# Designing a minibinder against an SRA1/Sec31 domain-containing protein

The target was an SRA1/Sec31 domain-containing protein from *Larinioides sclopetarius*.

Target sequence: MVMKIGDSIPDSKEDEKLVKEISSCLNVEENLKEGSRESCDIPECDVEILKFVKSTFQNVLEDYPRKSERPLKEIDRRISLMEKAWYSNLSTEVKQDMYKMAQALSNGNIDSAEKIHCSLMVHYVREVKNWMVGVKHIIEMKKESGDLQSL

Starting binder: RRRRIRRRRRRREEEFIRRIIRAYRQIFRLMEAQDEVIDEAEKDGRRDERIREILREIEERFERAERIFQRVVERYREEERREKRR

This is the structural model for those sequences.
């Protein structure tokens, strides 16, 4: 018999941050339609968007100092699932948001990457559910790399 | 009176957000559990029926968690639309 590991003590700081992010994504009046996306030069070519996203993720994985403490094989598996989805049924909106997330990561803007990740789960869960756990790991790794550099 | 209306609306919104967060976290826990089972099976080269049954159970629970998440998000949006017209 396998007992469920039920931790009833969540980290309240992470809960408050997640509450803010989900609340922001759910605000119907403030649907962040960054109208023309004029702040980004998003490629029109599907392949170039995917290439940039994968390259950005790979750089995060390569730069991470404590690779043995992270589930890299699982992350690679989820990135492969993302790539498969890219060629099958991923909507243009999701691809564009992934490009913006990769830009945020490459610039070290963790808060923006986390907001985009949350927004994708809230608005496009059917399309992204199978691989967002891998993307979540990558965002956390980038955040930890930044924290370790400030030591 | 106005203070009570704002307090009730705020309390209801907090309940929706809490349910969305719970379903959101369950989705990620199930994906992590799936990864752990796959990795252990691959490490030992095991592909027996017990492993397949565990993975099937995880997949079923994952699909249920996704439906719950989607349903709660949609109900929150419907309630927000209804309440935004003054």

Every structure and binding outcome here was predicted by computation, and none was measured.

## I17L and R18M

Together, I17L and R18M likely left complex formation unaffected. In the binder's first helix, L17 lay against target S23, whereas I17 had met V19. R18 had no lasting contact, and M18 only grazed target V19. The starting design remained the current lead.

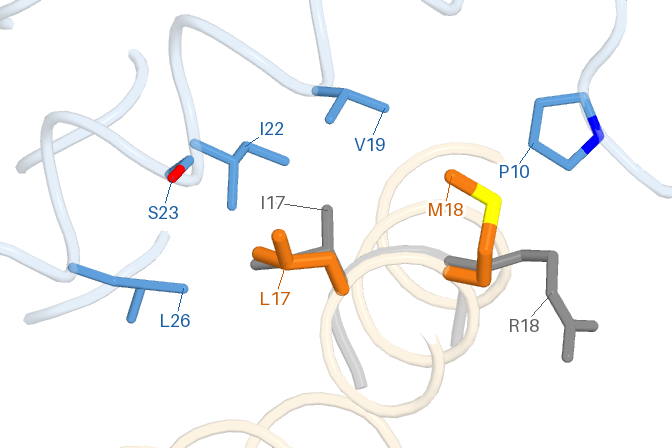
I17L and R18M near target V19, I22 and S23, with old side chains in gray, new ones in orange and target residues in blue. In every panel, a dashed line is a polar contact in that particular model; the text goes by what most predictions agree on, which may be fewer bonds.

## E42R

With E42R, the binder was predicted to bind less readily. Binder E42, in helix 1, had brushed target K73 and R77. Arginine formed a salt bridge with target E74 but brought positive charge close to target R77, which may have offset the gain. The mutation was dropped.

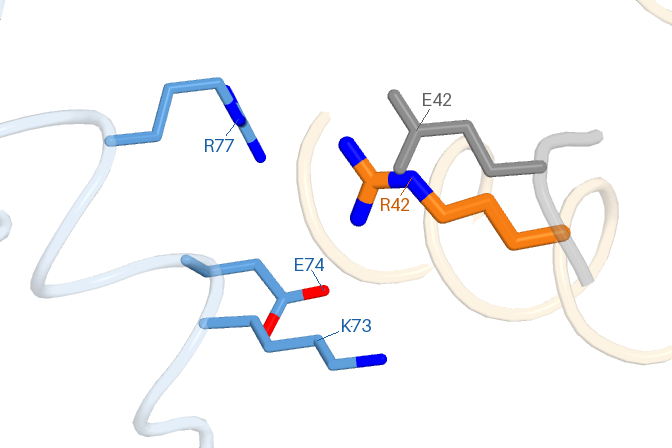
E42R beside target K73, E74 and R77.

## D35S and I38Y

Installing D35S and I38Y gave a far inferior binder in the prediction. In helix 1, D35 had formed salt bridges with target R77 and R78, and I38 had rested against that same R77. The mutant could not be placed reliably on the target and was discarded. Losing the acid was a plausible cause, though neither mutation was isolated.

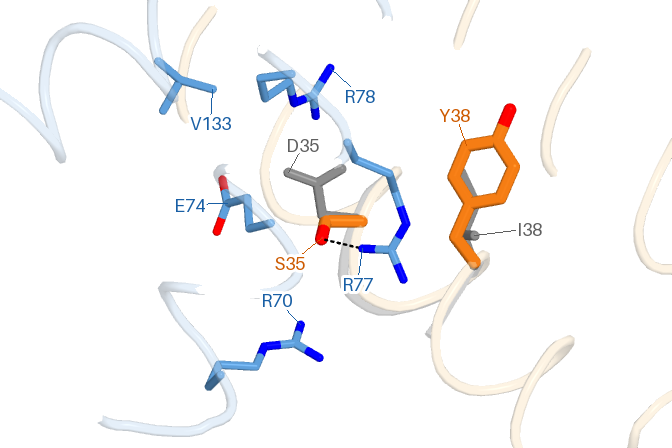
D35S and I38Y with target E74, R77 and R78.

## M31F and E66I

M31F with E66I likely made little difference to complex formation. In helix 1, F31 kept methionine's packing against target R78 and V133 and reached K129 and N130, but lacked the backbone hydrogen bond to R78. In helix 2, I66 gave up glutamate's salt bridge to target K129 and its contact with V125, lying against R126 and K129. Binder E63 gained a salt bridge to target R126. Gains and losses may have balanced, and the current lead stood.

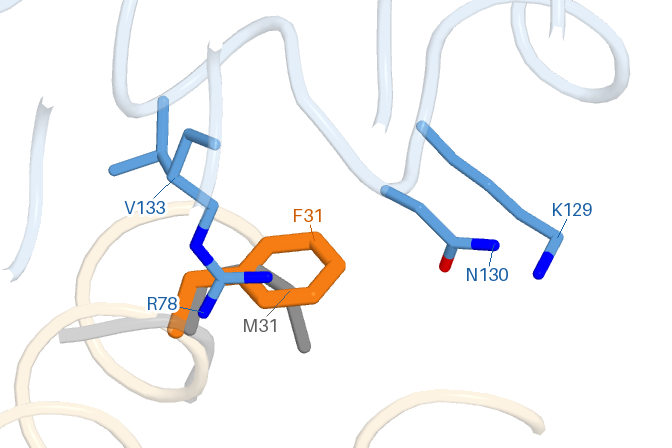
M31F among target R78, K129, N130 and V133.

## M31F and E42R

Carrying M31F and E42R, the binder was expected to bind far less readily. No dependable complex emerged, so the new contacts could not be read. E42R alone had cost less, suggesting that the rigid ring at binder position 31 added to the penalty in this pairing. Neither was kept.

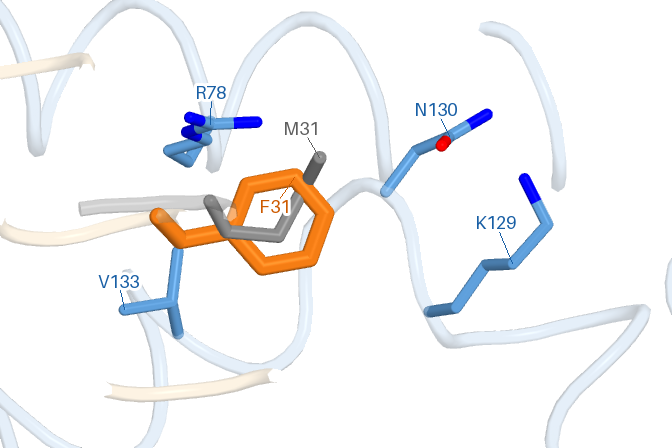
M31F with target R78, K129, N130 and V133.

## M31F and D39E

With M31F and D39E installed, the mutant was modelled as a much poorer binder. In helix 1, D39 had paired with target R77 while sitting close to the like-charged target E74. Glutamate keeps the charge but reaches farther, which might have upset this arrangement. The mutant's position on the target was too uncertain to tell, and it was set aside.

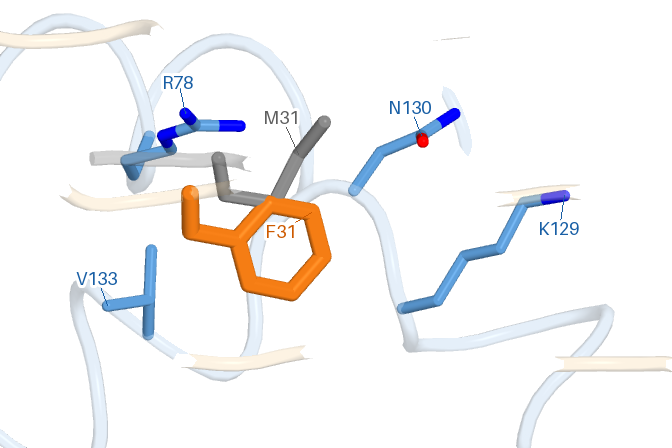
M31F and target R78, K129, N130 and V133.

## F62M and K84R

F62M together with K84R likely favored complex formation. Both lay in helix 2. F62 had packed against target K129, which M62 only skimmed, and position 84 made no sustained contact with either side chain.

The gains appeared in helix 1, where binder Y24 met target I22, R25 met L18, and M31 met K129. Removing the ring may have let the binder settle more closely, but the credit belonged to the pair. This mutant became the current lead.

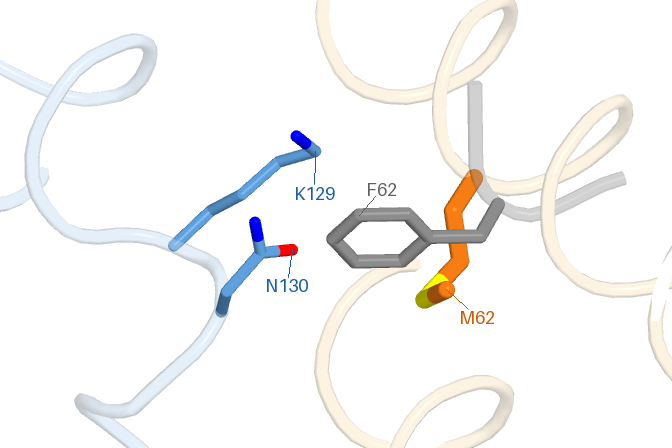
F62M near target K129 and N130.

## R18M and M31F

With R18M and M31F, the binder was predicted to bind less readily than the current lead. Binder M18 made only glancing contact with target D15 and V19, while F31 reproduced the contacts of M31, including the backbone hydrogen bond to target R78. The contacts did not explain the decline, and both mutations were left behind.

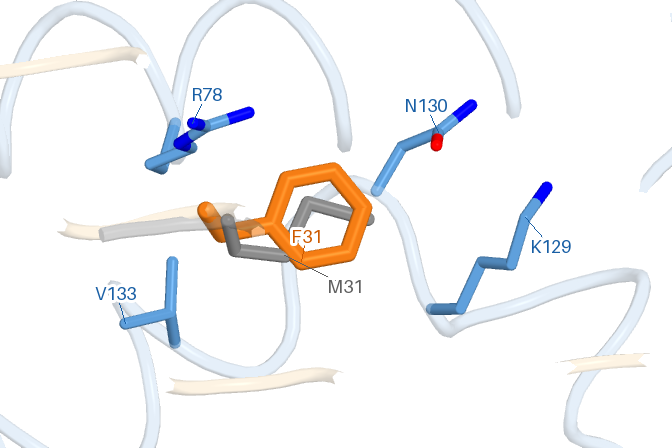
M31F against target R78, K129, N130 and V133.

## E66I

Installing E66I gave a superior binder in the prediction. In the current lead, binder E66 had packed against target V125, R126 and K129 and formed salt bridges with both basic residues. Isoleucine kept the packing without the charge, while binder E63 took up a salt bridge to R126 and binder Q70 packed against it.

Arginine and lysine have long hydrocarbon stems, so together with valine they can offer a nonpolar surface. Isoleucine probably suited that surface, leaving a neighboring acid to meet the charge. E66I joined F62M and K84R in the current lead.

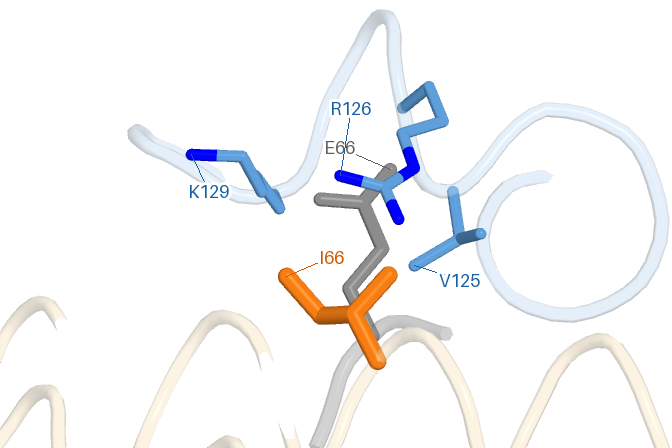
E66I beside target V125, R126 and K129.

## F28M and M31F

F28M with M31F likely left complex formation about as favorable as before. In helix 1, M28 retained contact with target M121, V133 and K136 but lost H117 and M132, while F31 matched the contacts of M31. Binder Y24 shifted from target I22 to H117, gaining a hydrogen bond. Binder E32 reached target H137, and binder D39 left target E74. The changes seemed to compensate, and the pair was not adopted.

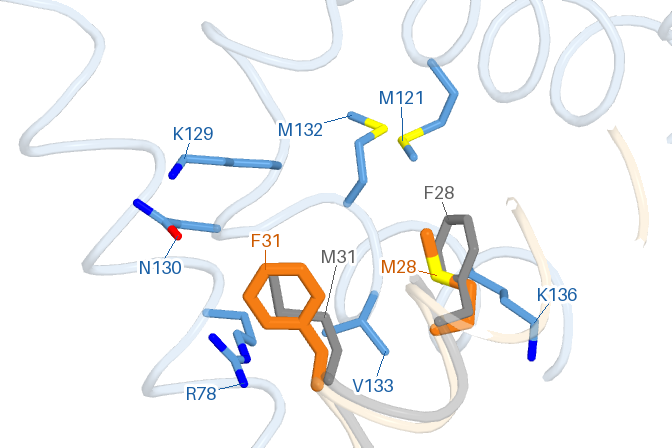
F28M and M31F with target R78, M121, K129, M132, V133 and K136.

## I21V and I38Y

Bearing I21V and I38Y, the binder was expected to bind much as before. In helix 1, the smaller V21 still reached target L18 and V19, and Y38 lay against target R77 as isoleucine had. Binder I20 lost contact with target L26. Both sites appeared to allow a change in size, and the current lead was retained.

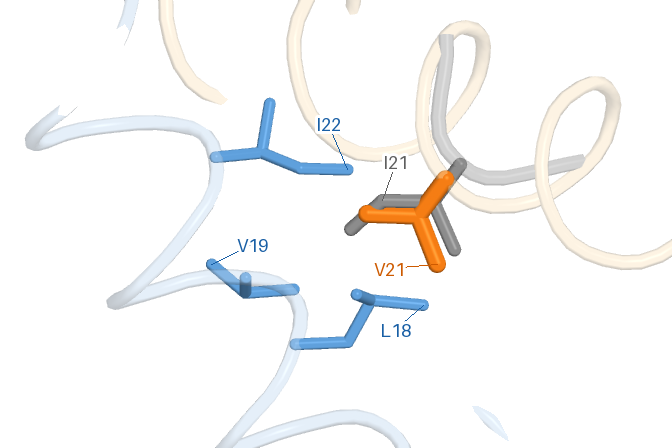
I21V near target L18, V19 and I22.

## V73Y

With V73Y installed, the mutant was modelled as an inferior binder. In helix 2, V73 had packed against target L26. Tyrosine kept that contact, extended to target V122 and H123, and hydrogen-bonded to H123. However, binder R77 lost its own hydrogen bond to that histidine. The ring may have crowded out a better partner, and valine stayed.

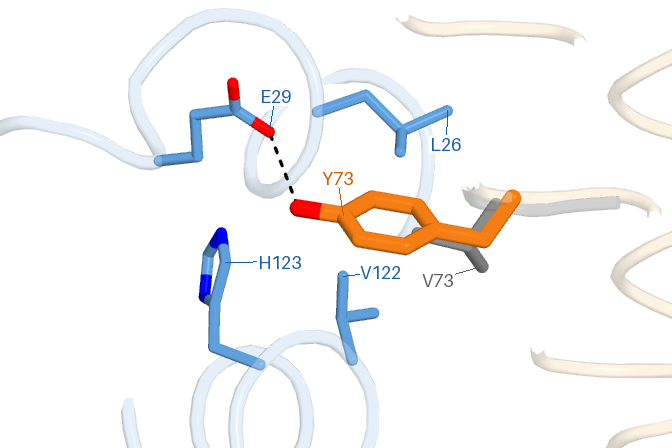
V73Y among target L26, V122 and H123.

## I17L and D35S

I17L with D35S likely disfavored complex formation. Binder L17 brushed the same target residues as I17. Binder S35 hydrogen-bonded to target E74 and R78 but could not replace the salt bridges to target R77 and R78. Binder I20 also lost target L26, and binder D39 lost target E74.

Both D35S mutants had now fared poorly, whereas I17L and I38Y had each been tolerated in another pairing. This pointed to the missing acid without proving it. The pair was dropped.

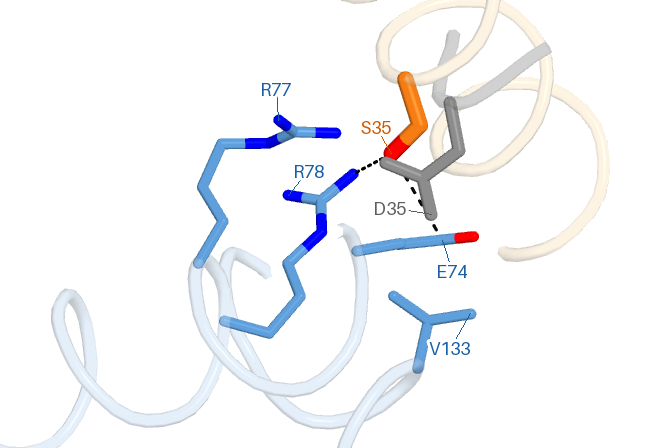
D35S with target E74, R77 and R78.

## I38M

With I38M, the binder was predicted to bind about as readily as before. Methionine lay against target R77 as isoleucine had, although binder I20 lost contact with target L26. Position 38 seemed to accept various side chains able to cover the arginine's stem. The current lead was unchanged.

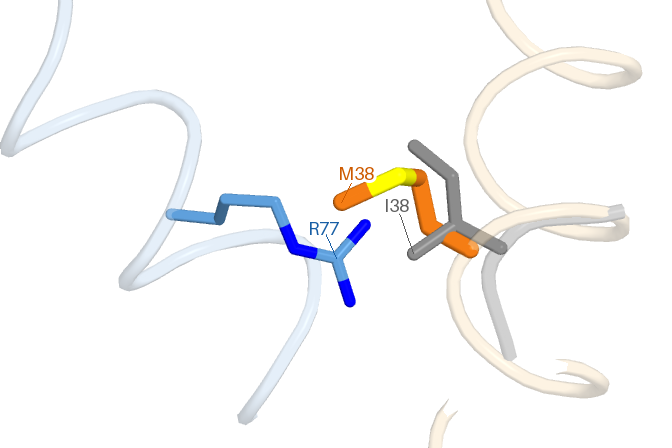
I38M beside target R77.

## E42R

Installed in the current lead, E42R gave a roughly equivalent binder in the prediction. Binder E42 had by now formed a salt bridge with target K73. Arginine packed against K73 and paired with target E74, while binder I38 and D39 lost their packing and salt bridge, respectively, with target R77.

This mixed-charge patch offered a partner for either sign. The same mutation had hurt the starting design, so its effect apparently depended on the rest of the binder. It was not carried forward.

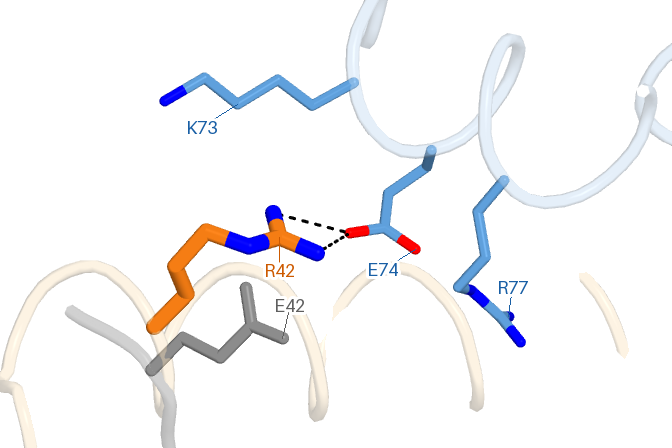
E42R near target K73, E74 and R77.

## E13N and F28D

E13N with F28D likely disfavored complex formation strongly. Position 13, in helix 1, had no stable target contact before or after. Binder F28 had nestled among target H117, M121, M132, V133 and K136, whereas aspartate made only a salt bridge to K136. Binder I20, Y24 and I27 also lost contacts with target L26, I22 and M121, respectively. A short, charged side chain in this largely nonpolar site was the probable cause, though it was not tested alone. The mutant was discarded.

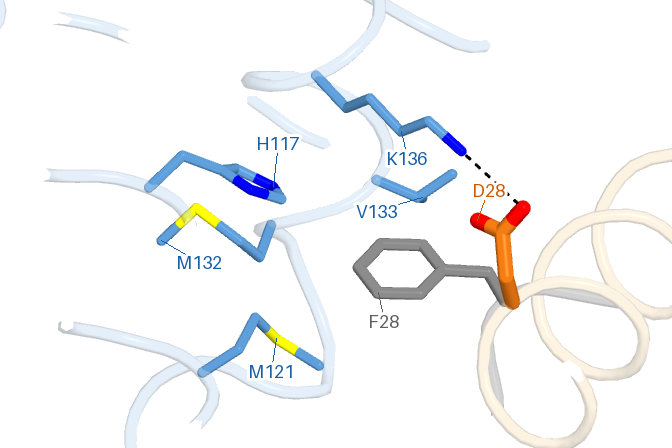
F28D with target H117, M121, M132, V133 and K136.

## The final design

The best design carried F62M, E66I and K84R. It was predicted to bind far better than the starting design, with a confidently modelled interface.

Final binder: RRRRIRRRRRRREEEFIRRIIRAYRQIFRLMEAQDEVIDEAEKDGRRDERIREILREIEERMERAIRIFQRVVERYREEERRERRR

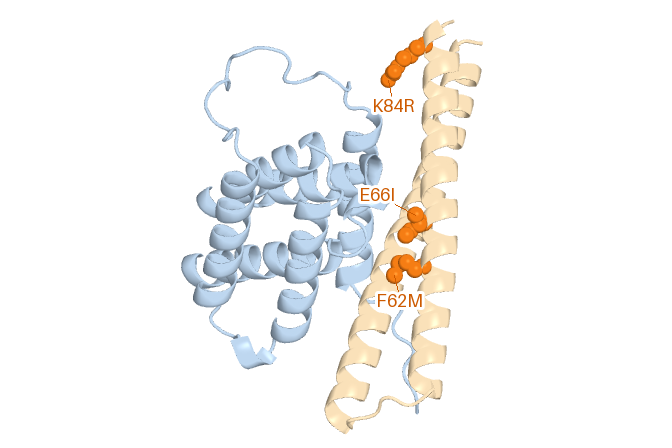
The final complex, with the target in pale blue, the binder in pale orange and the side chains that differ from the start as orange spheres.

## What the predictions favored

In helix 1, the predictions favored a large nonpolar side chain at binder position 28, facing target M121, M132 and V133. Binder I20, I21, Y24 and I27 extended this packing over target L18, V19, I22, L26 and M121. Methionine was the safer choice at 31, where no phenylalanine mutant improved on the current lead. Binder D35 and D39 supplied acids for target R77, with D35 also pairing with R78. Position 38 was permissive.

In helix 2, they favored isoleucine at 66 against target V125, R126 and K129, with binder E63 nearby to meet R126, in a design already carrying M62 and R84. Binder F69 covered target M121, V122 and V125. A compact valine at 73 appeared to leave room for binder R77 to reach target H123.

The changes to avoid were an acid at 28, loss of the acid at 35, a bulky ring at 73, and M31F combined with D39E or E42R. An added salt bridge or hydrogen bond did not by itself improve predicted binding, and had to be weighed against the contacts it displaced.